# Substitutions in an antibody Fv against probable head completion protein 1

The target was probable head completion protein 1. Its site consisted mainly of strand residues, with neighbouring loops and a little helix.

Target sequence: MIFSQVTLQVEKTVKKKNGAEDNVIKPITLPAVKQRISQSRLDEFSMIGLGKNVRYELNGIGEMEDLIFNYFLDEKGETFKRTTWERNPKNNKMILEGLVSNGI

The binder was an antibody Fv with a heavy chain (HC) and a light chain (LC).

Starting sequences: VH: EVQLVESGAEVKKPGSSVKVSCKASGDSINNYAFSWVRQAPGQGLEWMGGILPIFDLTNYAQKFQGRVTITADESTSTAYMELSSLRSEDTAVYYCARGPDIDKNTPKPKFYLEVWGQGTTVTVSS VL: QSALTQPASVSGSLGQSVTISCTGSSSIIGGYSSVSWYQQHPGKAPNLMIYDSNRASGVSNRFSGSKSGNTASLTISGLQAEDEADYYCSSAEDLLTYVFGGGTKLTVL

The two are predicted to dock like this:
């Protein structure tokens, strides 16, 4: 069990004075337990040529599964494209998975 | 500097509800998480719940789940706590408290209640 | 029962040192949980003193916090009369999940 953290790049839509919408990013850093990705899931990623991936478990806070984000940072500041964000109904924890992003 | 100013003392009858306000000075309440903590006479501090206003994300202590509702209004810089179905054991001082700036609480976040209101006395009597 | 256990009271003489303990489970004190300490004088709001091993702004260096295993400790050196107050430990698993200990009354003799 590896105690770590993630920073969710949570998106918030705001309305400008002219009525147009804008997206802003509000980063939220939360404790997370870094986990192994199953061999079958790793094999799936390898088959389609996807590279580095990570899996985290977070405490479930309120209705946080409704947070909208496409990217998160690991504890070293590396950016990942989110692939999974869901609540585990058995233990009420959040499951976060992602693939390393090239930053483009 | 930042202050949390709570609404005035209240006297309530059993079975009614109370809504306490907590007005924050300084920058946007959307940069912080807010908590409500109560203290019955002669007793310790008891965390009731909190809110992250920017996303309307709430969490409640199990003891209060179903009776407490915590909300916030960014336009007035005010957080609220409403406790329903009041009983005499709900007589207490109710504090609002604010955590650290979320944007500055990285990469190694710490969680603590840095700024406290002066408290609101709620008395429940028949 | 309380998830964090503190002694009900502690006493010390002027100029001495005291330590207040706060014991919980490994899930409450261990891991990434943040432990903080609050001072409360009679009739006043709590005041943040320590978060983990850091002093809050304006807090005397006579106050220090530490953690070993499942026990967090607040140490007050050079006791002064004004240190007589109630002290609460708290653990936070995240920004919206807190628990408080039962509190410790410090008496300065």
């Amino acid at each position: 069990m590896i105690f770590s953290q993630v920073t969710l790049q949570v998106e918030k839509t705001v309305k400008k004075k002219n009525g147009a919408e804008d997206n802003v990013i509000k980063p939220i850093t939360l404790p997370a337990v870094k986990q192994r990705i199953s061999q079958s899931r790793l094999d799936e990623f390898s088959m389609i040529g996807l590279g580095k991936n990570v899996r985290y478990e977070l405490n479930g806070i309120g209705e946080m599964e409704d947070l909208i984000f496409n990217y998160f940072l690991d504890e070293k500041g590396e950016t990942f494209k989110r692939t999974t964000w869901e609540r585990n109904p058995k233990n009420n924890k959040m499951i976060l998975e992602g693939l390393v992003s090239n930053g483009i | 500097e930042v202050q949390l100013v709570e609404s005035g003392a209240e006297v309530k009858k059993p079975g009614s509800s109370v809504k306490v306000s907590c007005k924050a000075s300084g920058d946007s309440i959307n940069n912080y998480a807010f908590s409500w903590v109560r203290q019955a006479p002669g007793q310790g501090l008891e965390w009731m719940g909190g809110i992250l206003p920017i996303f309307d994300l709430t969490n409640y202590a199990q003891k209060f789940q179903g009776r407490v509702t915590i909300t916030a209004d960014e336009s007035t810089s005010t957080a609220y706590m409403e406790l329903s179905s009041l009983r005499s054991e709900d007589t207490a001082v109710y504090y609002c408290a604010r955590g650290p700036d979320i944007d500055k609480n990285t990469p190694k976040p710490k969680f603590y209640l840095e700024v406290w209101g002066q408290g609101t006395t709620v008395t429940v009597s028949s | 029962q309380s998830a964090l256990t503190q002694p009900a009271s502690v006493s010390g003489s002027l100029g001495q040192s005291v330590t207040i303990s706060c014991t919980g489970s490994s899930s409450i004190i261990g891991g990434y949980s943040s432990v903080s300490w609050y001072q409360q004088h009679p009739g006043k709001a709590p005041n943040l003193m320590i978060y983990d091993s850091n002093r809050a702004s304006g807090v005397s260096n006579r106050f220090s916090g530490s953690k070993s295993g499942n026990t967090a400790s607040l140490t007050i050196s050079g006791l002064q009369a004004e240190d007589e107050a109630d002290y609460y430990c708290s653990s936070a698993e995240d920004l919206l999940t807190y628990v408080f200990g039962g509190g410790t009354k410090l008496t300065v003799l």

Numbering is sequential along each chain, and residues without an HC or LC label belong to the target. All structures and changes in binding were computed, and none was checked by experiment. Each variant was made from the current lead, initially the starting design.

## LC Tyr32→Leu/Asp94→Ala/Leu95→Lys

LC Tyr32 lay against Phe3, Ser4 and Pro31 and hydrogen-bonded to the Phe3 backbone. LC Asp94 touched Ile61, while LC Leu95 grazed Leu30 and Ile61. For this variant, the predicted strength of binding shrank. No reliable pose emerged to show which substitution was responsible.

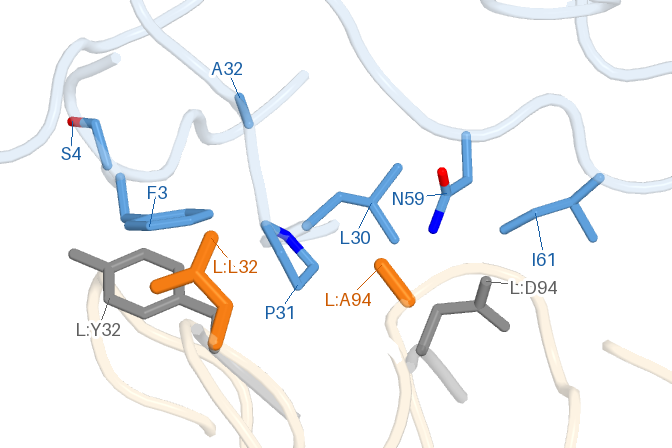
LC Tyr32→Leu/Asp94→Ala overlaid on the earlier pose near Phe3 and Ile61, with old side chains gray, new ones orange and target residues blue. Throughout, dashed lines are the polar contacts of just the one model drawn; the text follows the consensus of the predictions, so the two can differ.

## HC Asn30→Glu/LC Tyr32→Arg

Consider this pair, which replaced HC Asn30, marginally touching Lys26, and the LC tyrosine on Phe3, Ser4 and Pro31. Relative to the current lead, predicted affinity was neither raised nor lowered. The glutamate made no lasting contact and the arginine kept only Phe3, suggesting that the tyrosine's hydrogen bond was dispensable.

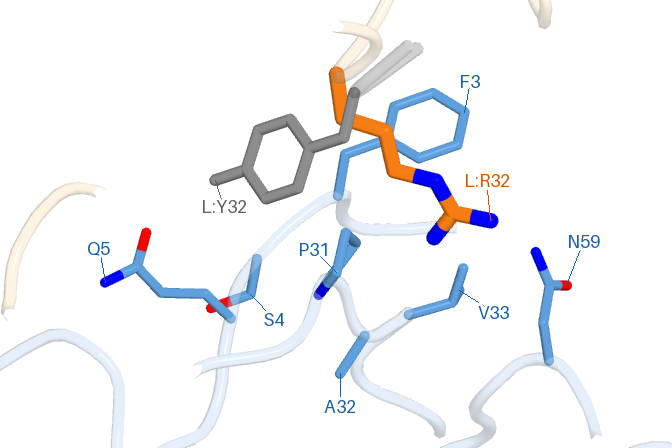
LC Tyr32→Arg beside Phe3, Ser4 and Pro31.

## HC Thr58→Tyr

HC Thr58, in CDR-H2, only brushed Ile61 and Gly62. Tyrosine left predicted binding essentially as it was. The ring merely grazed Gly62, so its extra bulk apparently found little to pack against.

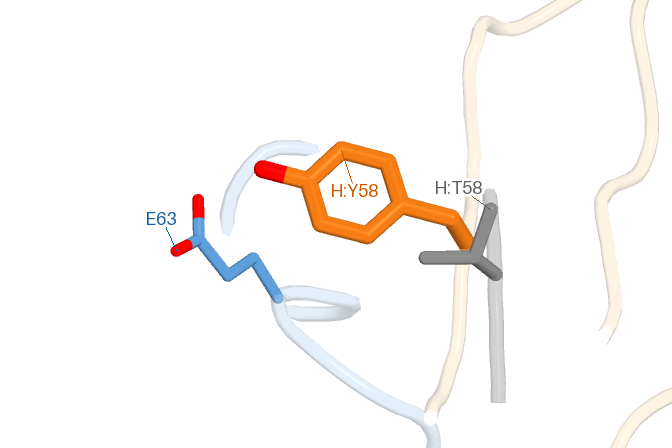
HC Thr58→Tyr near Glu63.

## HC Leu57→Asp

HC Leu57, also in CDR-H2, rested on Ile61, Gly62, Glu63 and Met64. In the prediction, this variant seemed to bind far less strongly than the current lead. Its pose was uncertain, but aspartate probably sacrificed nonpolar packing while bringing negative charge near Glu63.

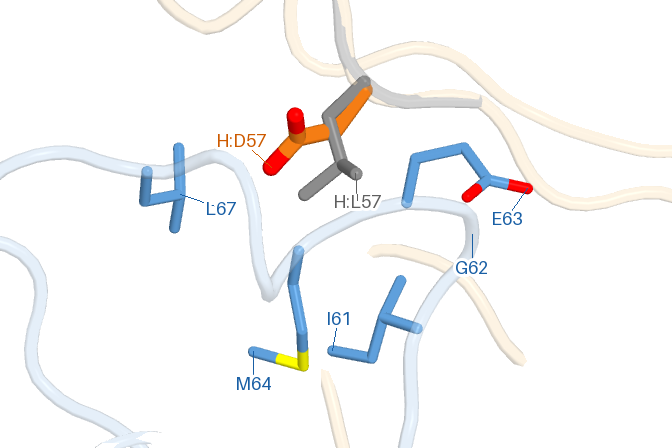
HC Leu57→Asp overlaid on the earlier pose near Ile61, Glu63 and Met64.

## HC Leu57→Arg

A positive side chain next replaced the leucine on the Ile61–Met64 stretch. The binder bearing it was predicted to engage the target far less tightly than the current lead. It could not be placed reliably. With both charges disfavored, lost hydrophobic fit was a likelier explanation than repulsion alone.

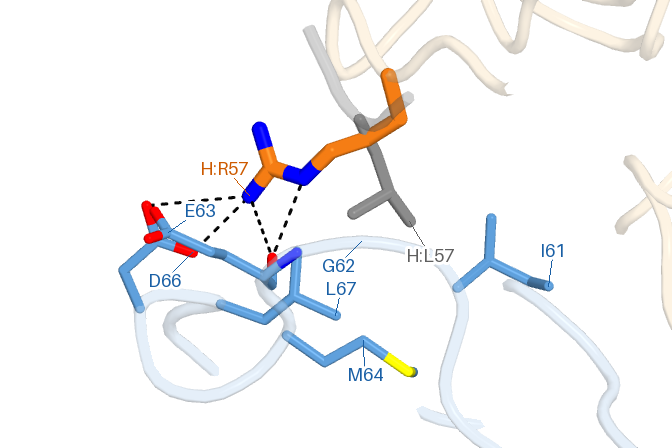
HC Leu57→Arg near Ile61, Glu63 and Met64.

## HC Leu57→Glu/Thr58→Val

This pair changed the same leucine and its neighbour, which skimmed Ile61 and Gly62. The prediction flagged it as probably far looser than the current lead. No dependable pose resulted. Valine's part was not isolated, but the outcome matched those of the other charges at HC position 57.

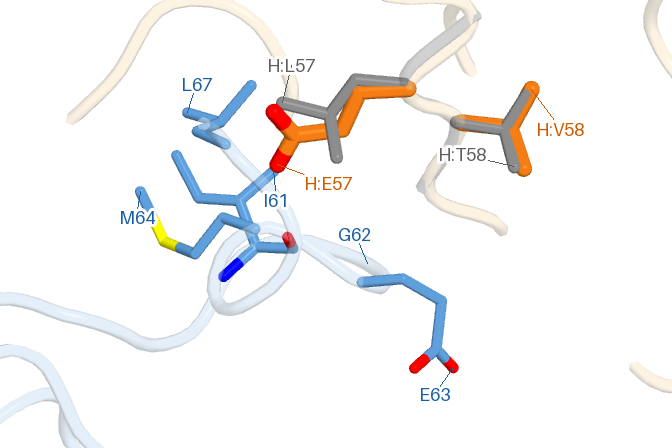
HC Leu57→Glu/Thr58→Val overlaid on the earlier pose near Ile61 and Met64.

## HC Asn105→Gln

HC Asn105, in CDR-H3, scarcely reached Thr29. For the glutamine variant, the predicted strength of binding grew, and it became the current lead. Glutamine, one methylene longer, held no steady contact. LC Asp94 gained a hydrogen bond to target Asn59, while Lys26 lost its hydrogen bond to HC Asn31 and its salt bridge to HC Asp103. These contacts did not readily explain the gain.

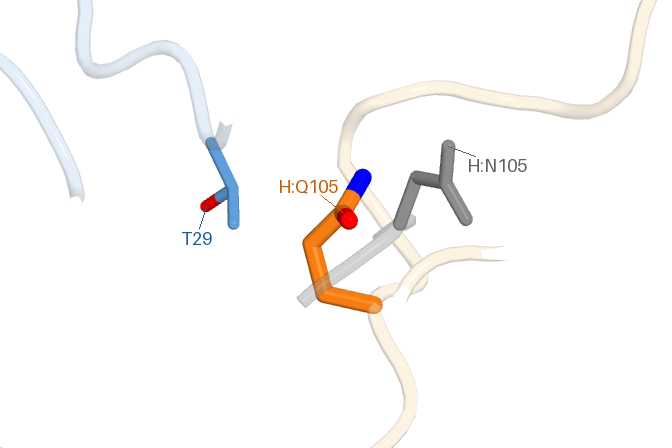
HC Asn105→Gln near Thr29.

## HC Asn59→Ser/LC Gly31→Lys/LC Tyr32→Ile

In the current lead, HC Asn59 touched Ile61 and hydrogen-bonded to the Gly62 backbone. LC Gly31 brushed Phe3, and LC Tyr32 covered Phe3 and Pro31. With all three replaced, predicted affinity was sharply lowered. The pose was unresolved, leaving the cause open between the two patches.

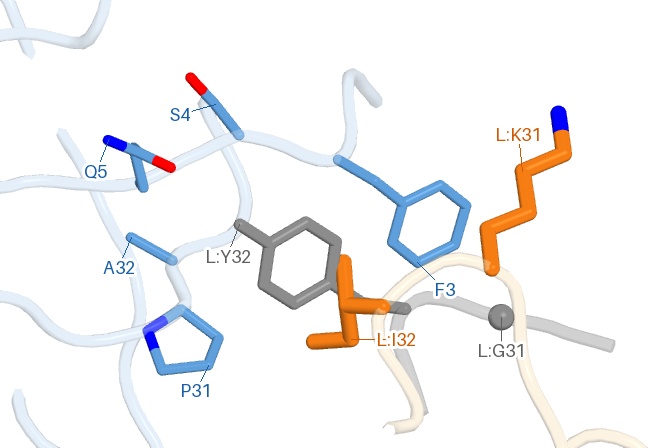
LC Gly31→Lys/Tyr32→Ile near Phe3 and Pro31.

## HC Phe55→Trp/Asn59→Phe/Gln105→Thr

HC Phe55, in CDR-H2, sat among Val10, Lys26, Ile28 and Leu67. HC Asn59 met Ile61 and Gly62, and HC Gln105 had no stable partner. What these substitutions did to predicted binding was weaken it greatly. Two larger side chains may have crowded the interface, although there was no trustworthy pose to confirm this.

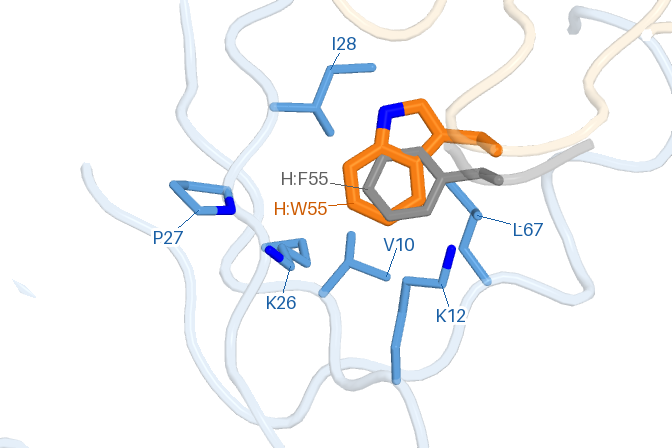
HC Phe55→Trp among Val10, Lys26, Ile28 and Leu67.

## HC Lys108→Tyr/LC Tyr32→Leu/LC Glu93→Pro

HC Lys108 grazed Gln5, LC Tyr32 lay on Phe3 and Pro31, and LC Glu93 hydrogen-bonded to target Asn59. By computation, this variant appeared to bind more strongly than the current lead, and all three substitutions were carried forward.

HC Tyr108 packed against Ser4 and made a backbone hydrogen bond to Gln5, as HC Pro107 lost its own. LC Leu32 added Ala32 to the existing contacts, LC Pro93 bonded to target Asn59 through its backbone, and the Lys26 salt bridge returned. Added packing or a proline-stiffened CDR-L3 may have helped, but no substitution could be credited alone.

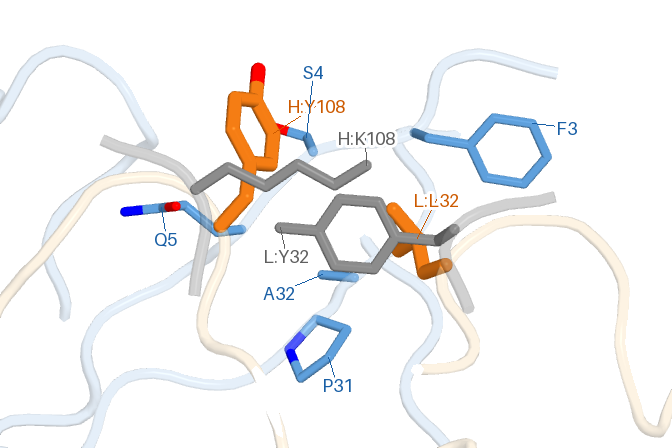
HC Lys108→Tyr/LC Tyr32→Leu near Phe3, Ser4, Gln5 and Pro31.

## HC Pro107→His/LC Leu32→Tyr

HC Pro107 now only skimmed Gln5, while LC Leu32 contacted Phe3, Pro31 and Ala32. The binder bearing this pair was predicted to engage the target more tightly than the current lead, and replaced it.

Histidine also just skimmed Gln5, and the restored tyrosine covered Phe3 and Pro31. HC Thr106 gained a backbone hydrogen bond to Gln5, and the Lys26 salt bridge disappeared. Removing proline may have let CDR-H3 settle against the strand, though the tyrosine could also have contributed.

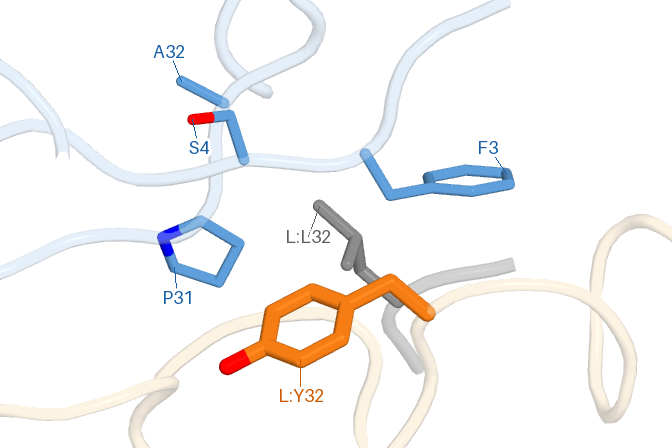
LC Leu32→Tyr beside Phe3, Pro31 and Ala32.

## HC Thr58→Lys

HC Thr58 still lay at the fringe of Ile61 and Gly62. Lysine was flagged as probably indistinguishable from the current lead in computed affinity. It brushed Gly62 and Glu63 without forming a salt bridge, consistent with a peripheral position.

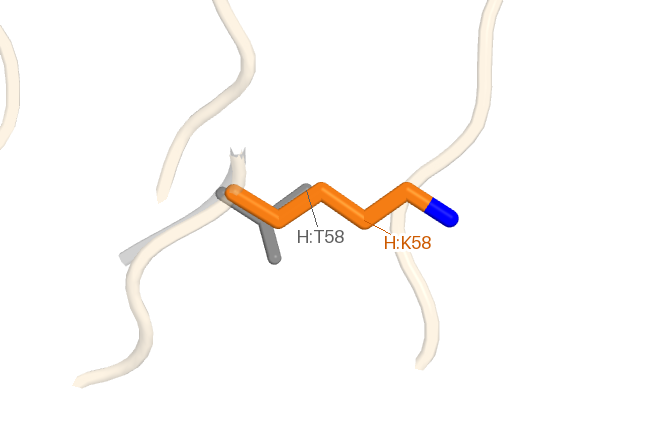
HC Thr58→Lys, with no target residue close enough to be drawn.

## HC Phe55→Tyr/Tyr108→Ala

HC Phe55 occupied the patch of Val10, Lys26, Ile28 and Leu67, and HC Tyr108 engaged Ser4 and Gln5. For this variant, the predicted strength of binding shrank greatly.

The pose shifted. HC Tyr55 lay against Val14, Lys16, Asp22 and Val24, hydrogen-bonding to Asp22, while HC Ala108 hardly reached Gln9 and Leu73. The largely nonpolar original patch may not have accommodated a hydroxyl, but the alanine's effect was not separated.

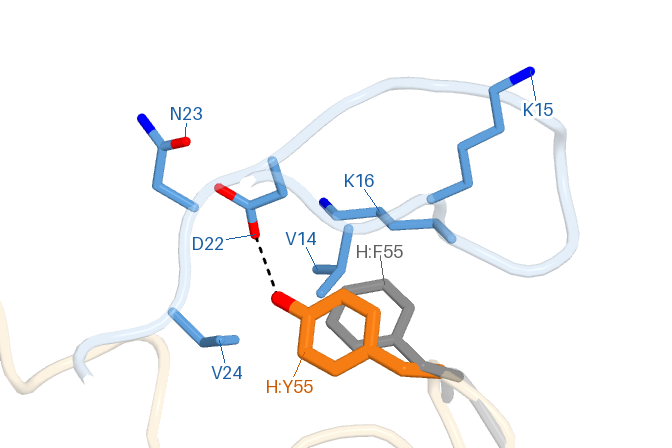
HC Phe55→Tyr near Val14, Lys16, Asp22 and Val24, with the old binder overlaid on the new pose.

## HC Pro109→Phe

Consider phenylalanine in place of HC Pro109, which rested on Thr29, Leu30 and Pro31. Relative to the current lead, predicted affinity was lowered. The new ring kept Thr29 and Pro31 but lost Leu30, and nearby CDR-H3 residues lost their Ser4 packing and a hydrogen bond to Gln5. Proline's compact, rigid ring had probably supported the loop's shape.

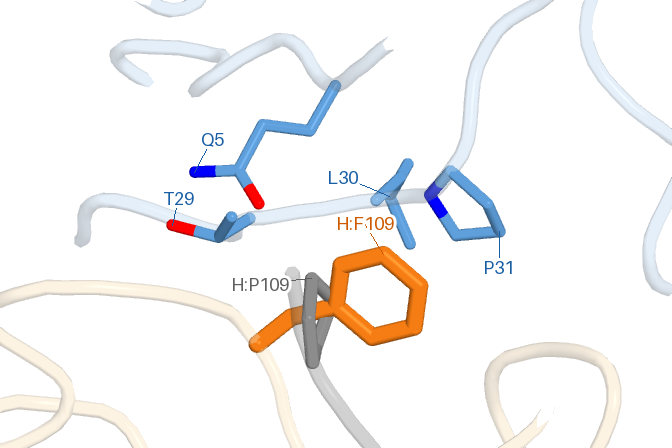
HC Pro109→Phe near Gln5, Thr29, Leu30 and Pro31.

## HC Pro109→Tyr/LC Gly31→Val/LC Asp94→Gly

HC Pro109 spanned Thr29 to Pro31, and LC Gly31 grazed Phe3. LC Asp94 hydrogen-bonded to target Asn59 and packed against it and Ile61. The computed effect of replacing them was to weaken binding greatly.

HC Tyr109 made a backbone hydrogen bond to Gln5 but lost Leu30, and HC Thr106 and HC Tyr108 gave up their Gln5 bonds. The valine found no steady partner, and LC Gly94 only brushed Pro31. Disturbing both CDR3 loops probably compounded the cost.

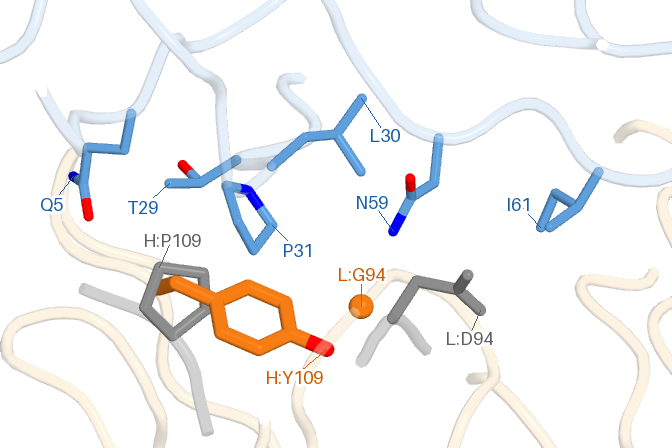
HC Pro109→Tyr/LC Asp94→Gly near target Thr29, Pro31, Asn59 and Ile61.

## HC Tyr108→Ser

HC Tyr108 lay against Ser4 and bonded to Gln5 through its backbone. As modelled, the serine variant seemed to bind about as strongly as the current lead. The backbone bond survived without the Ser4 packing, so the ring appeared optional. This also hinted that HC Phe55→Tyr was the costlier half of the earlier pair.

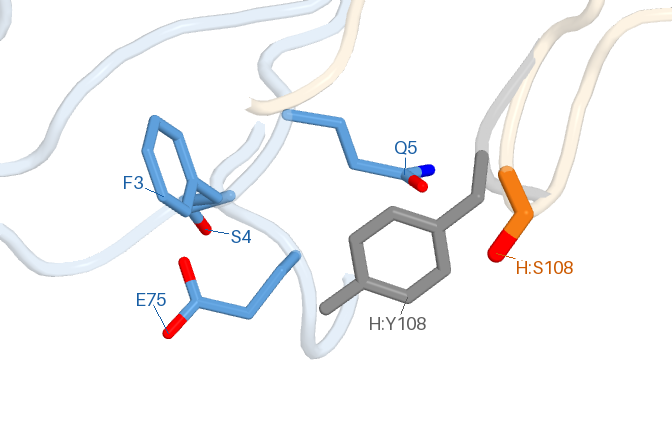
HC Tyr108→Ser beside Ser4 and Gln5.

## HC Pro109→His

Histidine replaced the proline on Thr29, Leu30 and Pro31. The binder bearing it was expected to engage the target less tightly than the current lead. It touched Thr29 and hydrogen-bonded to that residue's backbone, but no longer packed against Leu30 or Pro31. The new bond apparently did not make up for proline's fit.

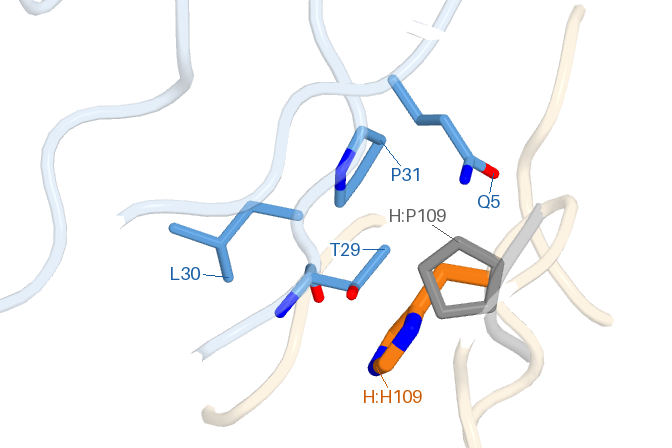
HC Pro109→His near Thr29, Leu30 and Pro31.

## HC His107→Thr

HC His107 made only glancing contact with Gln5. The prediction flagged threonine as probably indistinguishable from the current lead, which was kept. Threonine touched Gln5 just as lightly, suggesting that the imidazole ring had contributed little.

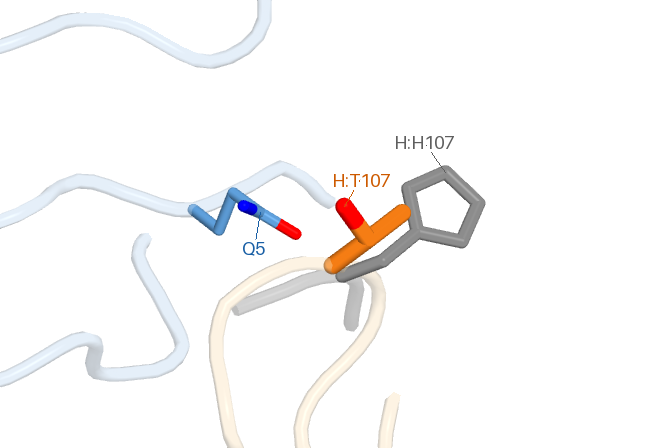
HC His107→Thr near Gln5.

## The final lead: HC Asn105→Gln/HC Pro107→His/HC Lys108→Tyr/LC Glu93→Pro

The best design overall carried these four substitutions, with LC Tyr32 restored. It was predicted to bind far more strongly than the starting design, and its interface was modelled with confidence.

Final sequences: VH: EVQLVESGAEVKKPGSSVKVSCKASGDSINNYAFSWVRQAPGQGLEWMGGILPIFDLTNYAQKFQGRVTITADESTSTAYMELSSLRSEDTAVYYCARGPDIDKQTHYPKFYLEVWGQGTTVTVSS VL: QSALTQPASVSGSLGQSVTISCTGSSSIIGGYSSVSWYQQHPGKAPNLMIYDSNRASGVSNRFSGSKSGNTASLTISGLQAEDEADYYCSSAPDLLTYVFGGGTKLTVL

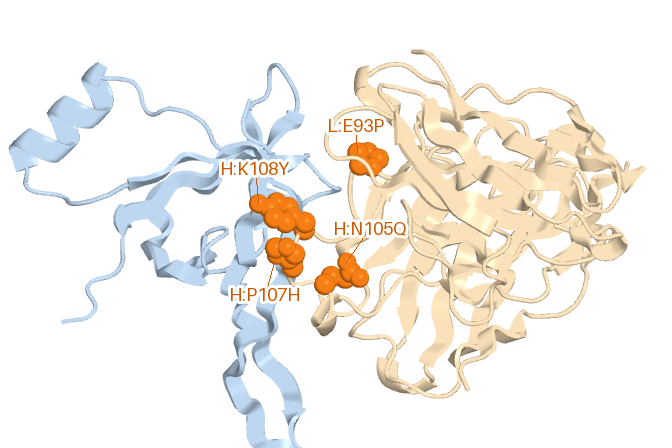
The final complex, with the target pale blue, the binder pale orange and side chains that differ from the start as orange spheres.

## What this target wanted from a binder

The predictions favored hydrophobic anchors in CDR-H2: HC Phe55 against Val10, Lys26, Ile28 and Leu67, and HC Leu57 along Ile61 to Met64. In CDR-H3 they favored a compact proline at HC position 109, on Thr29 to Pro31, together with backbone hydrogen bonds to Gln5. HC Gln105 also bonded to Thr29 through its backbone in the final model. Side-chain identity seemed to matter less at HC positions 58, 107 and 108, and the Lys26 salt bridge appeared dispensable.

On the light chain, the favored design placed LC Tyr32 on Phe3 and Pro31, although leucine and arginine were tolerated in some combinations. Beside LC Pro93, LC Asp94 offered target Asn59 a polar partner, while LC Leu96 covered Ile61.

The predictions argued against charge at HC position 57 and aromatic replacements for HC Pro109. They also disfavored enlarging HC Phe55, replacing HC Asn59 or trimming LC Asp94, though that evidence came only from combined substitutions.